# Side-chain replacements in a nanobody directed at CueR

The target was the HTH-type transcriptional regulator CueR: MNISEVAERTGLPAKTIRYYEEIGLVTPARGDNGYRAFRPRDLHALEFLGRARSLGFSIEDCRTLLHLYEDKSRASADVKAVARGHLERIEAKIAELKAMRRTLTELVDACAGDHRPDCPILTGLSRV

The starting nanobody, numbered sequentially along its chain: EVQLVESGGGLVQAGGSLRLSCVASGIGANLNYMAWYRQPPGNERDWVATIVRKVIEYADSVKGRFTVSRDNAKNTLYLQMNSLEPEDTATYYCWDLGRGIWGQGTLVTVSS

In silico complex, binder last:
Amino acid sequence: MNISEVAERTGLPAKTIRYYEEIGLVTPARGDNGYRAFRPRDLHALEFLGRARSLGFSIEDCRTLLHLYEDKSRASADVKAVARGHLERIEAKIAELKAMRRTLTELVDACAGDHRPDCPILTGLSRV
Amino acid sequence: EVQLVESGGGLVQAGGSLRLSCVASGIGANLNYMAWYRQPPGNERDWVATIVRKVIEYADSVKGRFTVSRDNAKNTLYLQMNSLEPEDTATYYCWDLGRGIWGQGTLVTVSS
């Protein structure tokens, strides 16, 4: 299976698939013609990576998860630790977004929203 | 490239304590994704603990008795083992989850 077919099946851009090869997340064979030859296990790894990245896992998390996915001696607790670490980062980002929402809501609520030039939103954004 | 070397094993009486060390060396070595496993004589490797950044998971059999920590300045992972029992007798291994690299192990023998 060539890179174009894999990109279509996984929904991953070919540039992304080449990047994953460059950083060692997948290692497709080279066919007799010198083009990449993706095996079923390579396709499964790319599908796994696509799903993990869509959940926001970092590249290093993905590297670890892929090793654990393929290693039958690992404990499920190893996978749980990686997922919990990522969940903590997600919770921190949620808290940041909630703080941003509160600030913007206060600015919006303070603005009359009419033809007058007074603008608490612009005044708030222009402060350092 | 990355190598893991465990140390600190030995003979200890039941109820005693030991601290194991795992030194990581080589280009790119870090301790962000690490685990401790043990292999009792004649048995399969059993999971002991995992540390991923700030998250630590322990096997039920060791919770409250074992503590994982690390010193990033020394590239060293530690396993503090307290209230040791004869059932804790095993070869202890550290494992780099991200690289799939195992150490060579250090033997812990707990006598009754």

All structures and effects on binding described here were computed, not measured.

## Y33L and G98D

With Y33L and G98D, the binder was predicted to hold the target far less firmly than the starting design, the initial baseline. In CDR1, Y33 had rested against target E60, D61, T64 and V82 and hydrogen-bonded to the side chain and backbone of D61. In CDR3, the backbone of G98 had bonded to target H67. The variant could not be placed reliably, but leucine cannot reproduce the tyrosine's bonds, and aspartate may have been repelled by target E60.

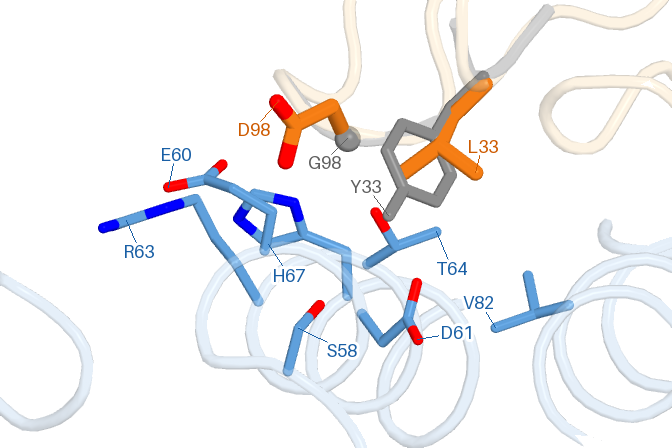
Y33L and G98D overlaid on the baseline pose near target E60, D61, T64 and H67, with old side chains gray, new ones orange and target residues blue. Throughout, dashed lines are the polar contacts of just the one model drawn; the text follows the consensus of the predictions, so the two can differ.

## L97Q and G98L

The prediction for L97Q with G98L was that binding deteriorated sharply. The binder's L97 had lain against target T64, L68 and D78. No dependable pose emerged, so either a polar glutamine on this partly nonpolar patch or a bulky leucine in place of glycine could have been responsible.

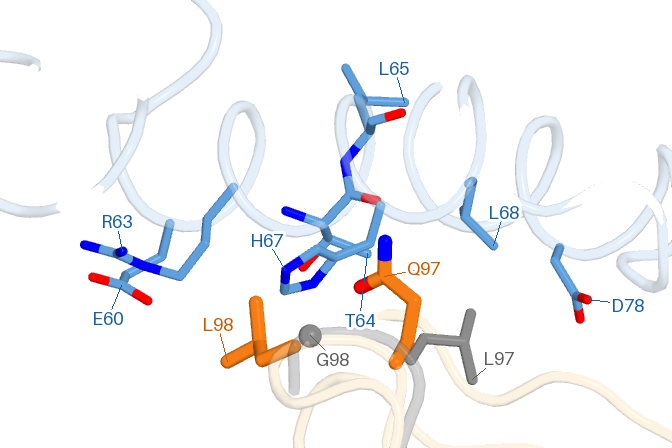
L97Q and G98L overlaid on the baseline pose near target T64, H67, L68 and D78.

## Y33E

For the Y33E variant, the modelled interface bound far worse. Its pose was uncertain, but this single replacement showed that position 33 mattered in its own right. Glutamate removed the ring and presumably brought a negative charge toward target E60 and D61.

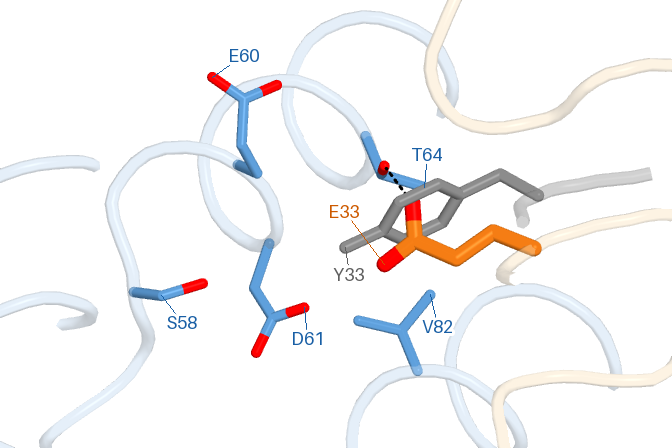
Y33E with target E60, D61, T64 and V82.

## Y33K and R53Y

Once Y33K and R53Y were introduced, the binder was expected to be a looser partner. In CDR2, R53 had formed a salt bridge with target D61 while lying close to the like charge of target R89. Lysine at 33 might have complemented the target's acidic residues, yet the pair gave no reliable pose, and their effects could not be separated.

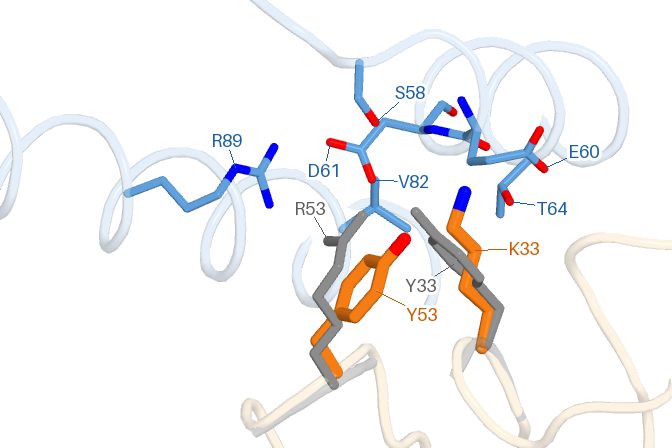
Y33K and R53Y overlaid on the baseline pose near target E60, D61 and R89.

## Y33S

Predicted binding under Y33S was impaired, and the binder's position was again uncertain. Serine retained a hydroxyl but was probably too short to reach target D61 or cover the surface that tyrosine had occupied.

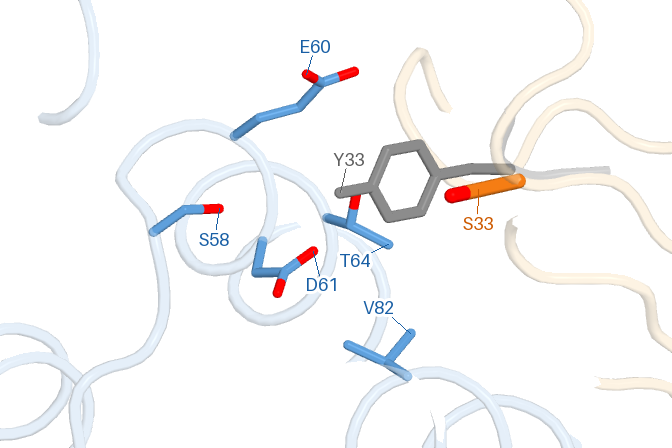
Y33S with target E60, D61, T64 and V82.

## Y33H and T50N

With Y33H and T50N, the binder was computed to hold the target about as firmly as before. H33 lay against target E60, D61 and T64 and hydrogen-bonded to the latter two, although it lost V82. In CDR2, T50 had touched target D78 and A81 and bonded to D78; N50 kept that bond and added one to the backbone of target A77.

Elsewhere, binder N32 and W47 gained bonds to target E60 and D78, respectively, while binder E57 lost its close fit against target K80, A81 and R84. A ring able to hydrogen-bond thus appeared acceptable at 33, at least alongside N50. Neither replacement was retained.

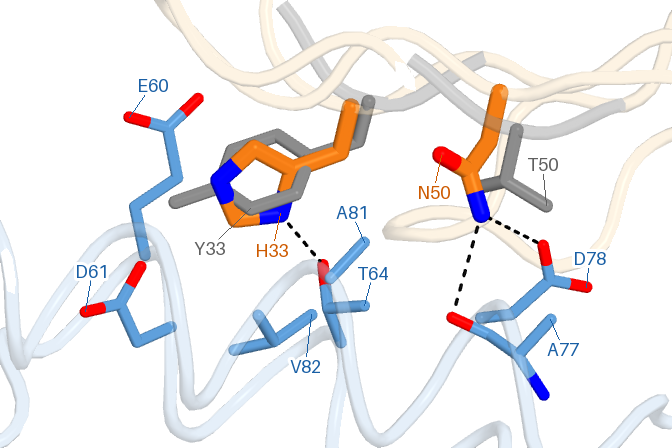
Y33H and T50N with target D61, T64, A77 and D78.

## R53N

For R53N, the calculation indicated that binding held roughly steady, and the baseline was kept. Asparagine made no persistent contact with the target. Losing the salt bridge to target D61 may have been offset by relief of the repulsion from target R89.

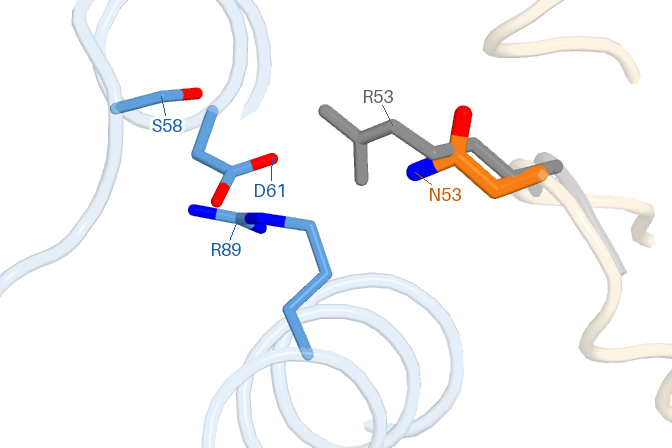
R53N with target S58, D61 and R89.

## A35V

The A35V variant was predicted to bind far worse. In CDR1, A35 had only grazed target D78, so its contacts did little to explain the result. No trustworthy pose was obtained; the branched valine may have crowded D78 or neighbouring binder side chains.

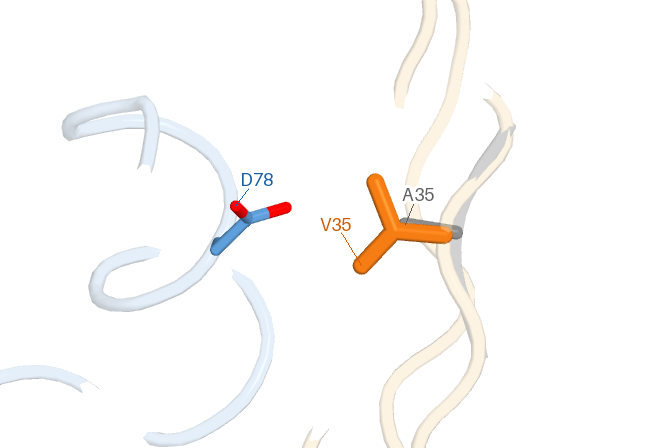
A35V overlaid on the baseline pose near target D78.

## R53Y and V55A

Engineering in R53Y and V55A left the binder an essentially unchanged partner in the model. Y53 gave up the bridge to target D61 and merely brushed R89. In CDR2, V55 had contacted target A81, R84 and E88, whereas alanine kept only R84, and binder E57 gained a salt bridge to target K80. The pair was not adopted, but the tolerance of Y53 suggested that Y33K had caused the earlier loss.

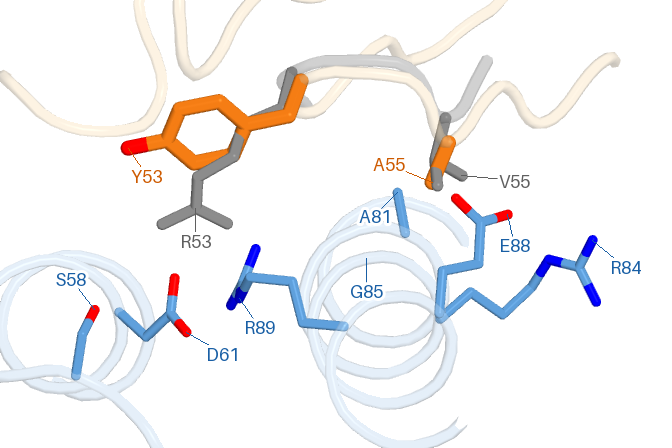
V55A and R53Y with target D61, A81, R84, E88 and R89.

## R53E and G98N

Computed binding under R53E and G98N was improved, and this variant became the baseline. E53 formed a salt bridge with target R89, although it now lay near the like charge of D61. N98 preserved the backbone bond to target H67 and added hydrogen bonds to T64 and to the side chain and backbone of E60. A neutral amide plausibly suited this acidic, polar patch, but the gain could not be assigned to either replacement alone.

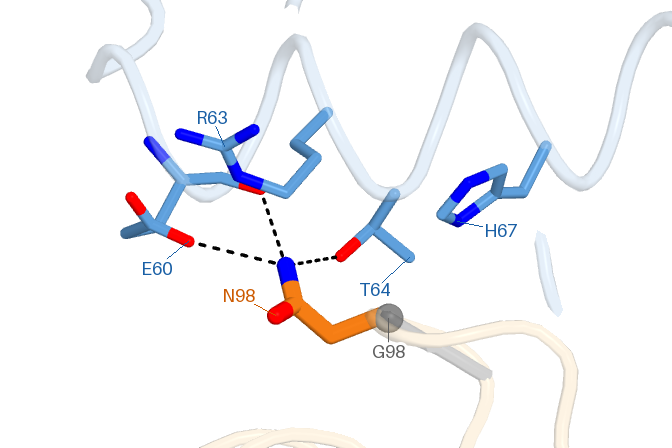
G98N with target E60, R63, T64 and H67.

## T50M and W95S

With T50M and W95S, the binder was expected to hold the target far less firmly. Methionine could not supply the hydroxyl with which T50 had bonded to target D78. In CDR3, W95 had lain against target L68, D71 and R74, a span probably beyond serine's reach. The pose was unresolved, and either change might have contributed.

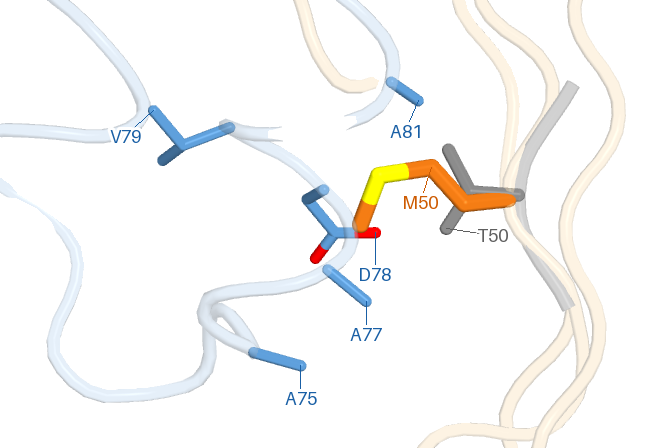
T50M overlaid on the baseline pose near target A77, D78 and A81.

## Y33T and T50L

The modelled result of Y33T with T50L was a steep deterioration in binding. No credible pose was found. The pair removed both the ring beside target D61 and the hydroxyl beside target D78, so polar anchoring was probably weakened at both sites.

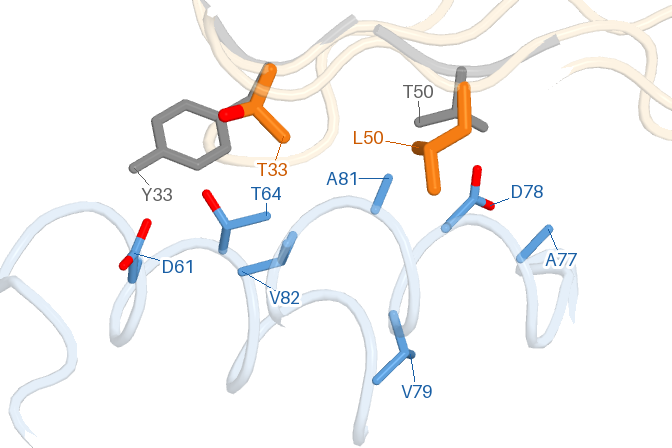
Y33T and T50L overlaid on the baseline pose near target D61, T64, D78 and A81.

## E57L and G100S

For the variant carrying E57L and G100S, the predicted interface bound better, and both replacements entered the baseline. In CDR2, L57 gave up the glutamate's salt bridge to target R84 and settled against A77, K80 and A81. In CDR3, S100 made fuller contact with target H67, which glycine had scarcely reached. Leucine plausibly suited the target's alanines and the aliphatic stem of K80, although its contribution was not isolated.

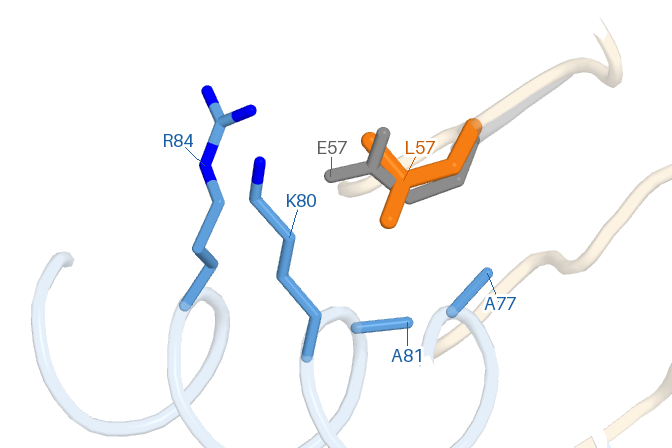
E57L with target A77, K80, A81 and R84.

## Y33G and E53R

When Y33G and E53R were built in, the binder was predicted to be a far looser partner. Glycine removed the side chain at 33 altogether, and arginine undid the charge pairing with target R89. No pose could be trusted. Because the starting design had accommodated R53, the missing ring was the likelier cause.

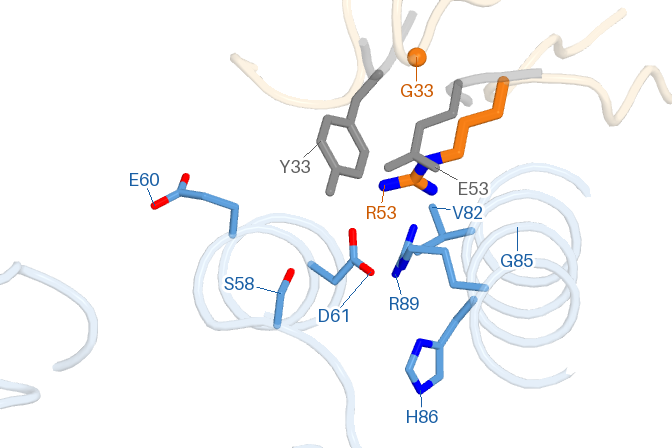
Y33G and E53R with target E60, D61, V82 and R89.

## V52N

Modelled binding under V52N was severely impaired. In CDR2, V52 had nestled against target A81 and V82. The variant's placement was uncertain, but an amide on this nonpolar patch would probably have shed water without finding hydrogen-bond partners.

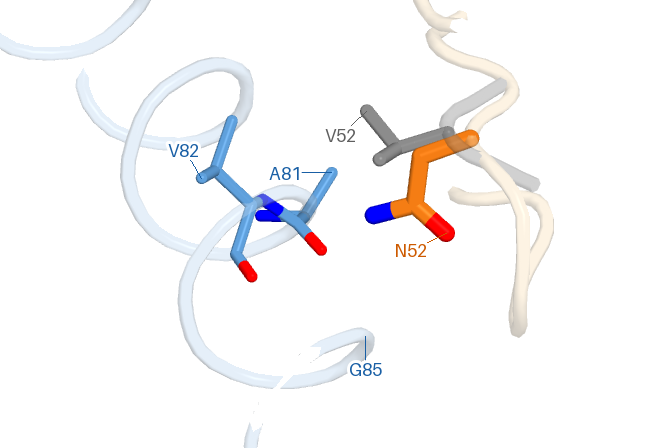
V52N overlaid on the baseline pose near target A81, V82 and G85.

## V55S and L57E

With V55S and L57E, the binder was computed to hold the target less firmly. S55 only skimmed target A81 and R84, where valine had sat closely, along with G85 and E88. E57 formed salt bridges to target K80 and R84 but lost A77. Binder Y33 and S100 also lost contact with target V82 and H67, respectively. The exposed salt bridges apparently did not compensate for the reduced packing.

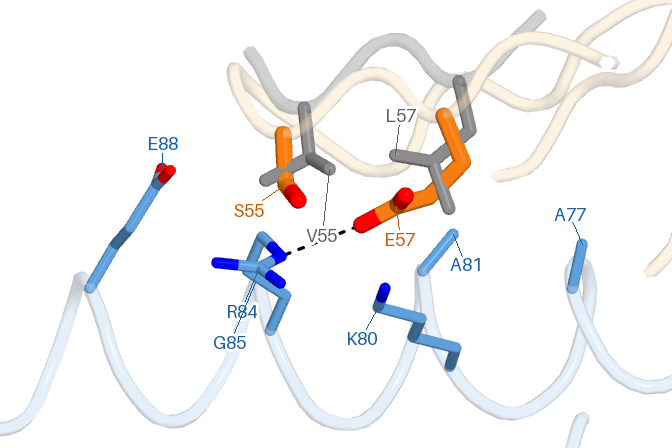
L57E and V55S with target A77, K80, A81 and R84.

## T50F and N98R

The prediction for T50F with N98R was that binding deteriorated greatly, with no reliable pose. Phenylalanine could not hydrogen-bond to target D78 and may have been too large. Arginine displaced the amide that had bonded to target E60 and T64, and may have been repelled by target R63. Neither effect was tested alone.

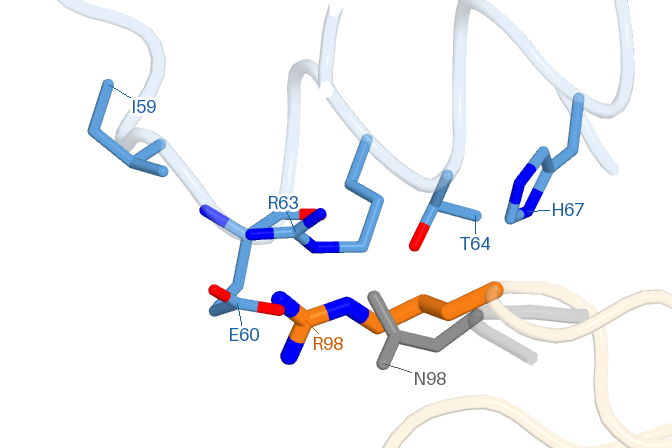
N98R overlaid on the baseline pose near target E60, R63, T64 and H67.

## Y33P and L97F

The variant with Y33P and L97F was expected to bind far worse, and its placement was unresolved. Proline removed the tyrosine's bonds to target D61 and may have distorted CDR1. Phenylalanine might have crowded target T64, L68 and D78, but the change at 33 could have sufficed.

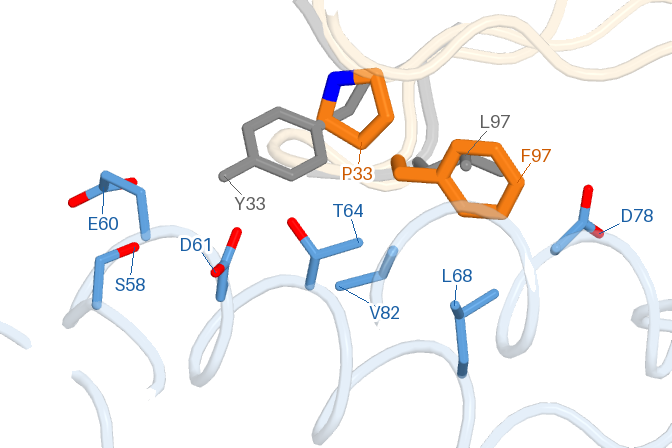
Y33P and L97F overlaid on the baseline pose near target D61, T64, L68 and D78.

## W95K

Introducing W95K made the binder a tighter partner in the model, and the replacement was retained. Lysine exchanged the tryptophan's contacts with target L68, D71 and R74 for a salt bridge to D71. The binder's framework residue Y37 lost its bond to the backbone of target A75 and its packing against D78, while still hydrogen-bonding to D78. A long cationic side chain reaching D71 apparently outweighed these losses.

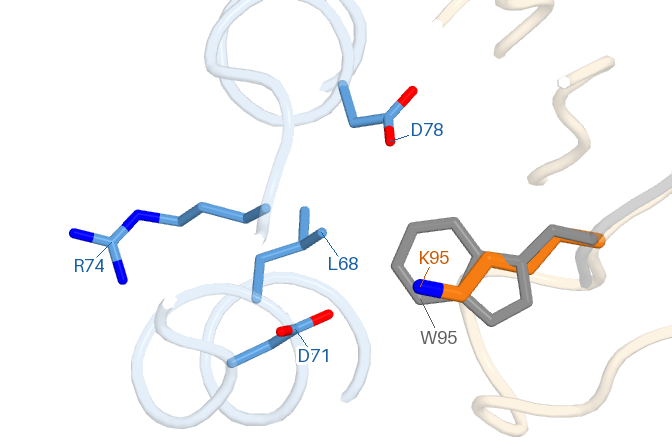
W95K with target L68, D71, R74 and D78.

## The resulting design

The best design combined R53E, E57L, W95K, G98N and G100S. It was predicted to bind far better than the starting nanobody, although confidence in its interface was only moderate.

Its sequence was: EVQLVESGGGLVQAGGSLRLSCVASGIGANLNYMAWYRQPPGNERDWVATIVEKVILYADSVKGRFTVSRDNAKNTLYLQMNSLEPEDTATYYCKDLNRSIWGQGTLVTVSS

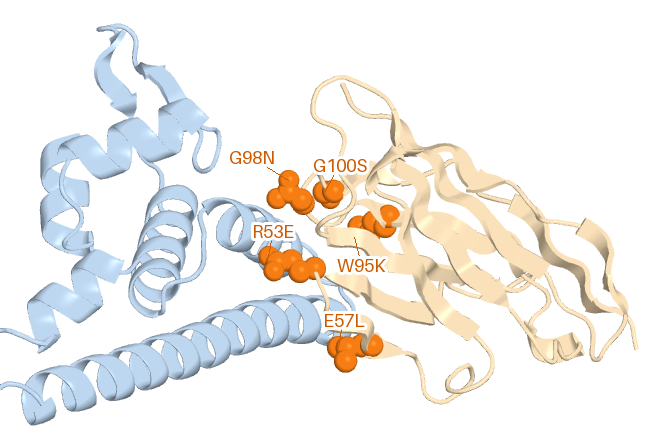
The final complex, with the target pale blue, the binder pale orange and side chains that differ from the start as orange spheres.

## What the predictions favored against CueR

The predictions favored a hydrogen-bonding ring at binder position 33, facing target E60, D61 and T64: tyrosine, or histidine when paired with N50. Target D78 was best served by binder Y37 and a small polar residue at 50, with alanine left at 35. The target's surface from A77 to V82 suited the nonpolar binder residues W47, V52, V55 and L57, and no variant that altered binder L97 was favored.

Lysine at 95, opposite target D71, was the only gain traced to a single replacement. Binder N98 against target E60 and T64, E53 beside target R89 and S100 against target H67 were favored in combinations, with position 53 accepting varied chemistry.

The predictions argued against non-aromatic residues at 33, added bulk at 35, a polar amide at 52 and trading the nonpolar contacts at 55 and 57 for polar ones. Large hydrophobic residues at 50, and aspartate, leucine or arginine at 98, also appeared unfavorable, although each was tried only alongside another replacement.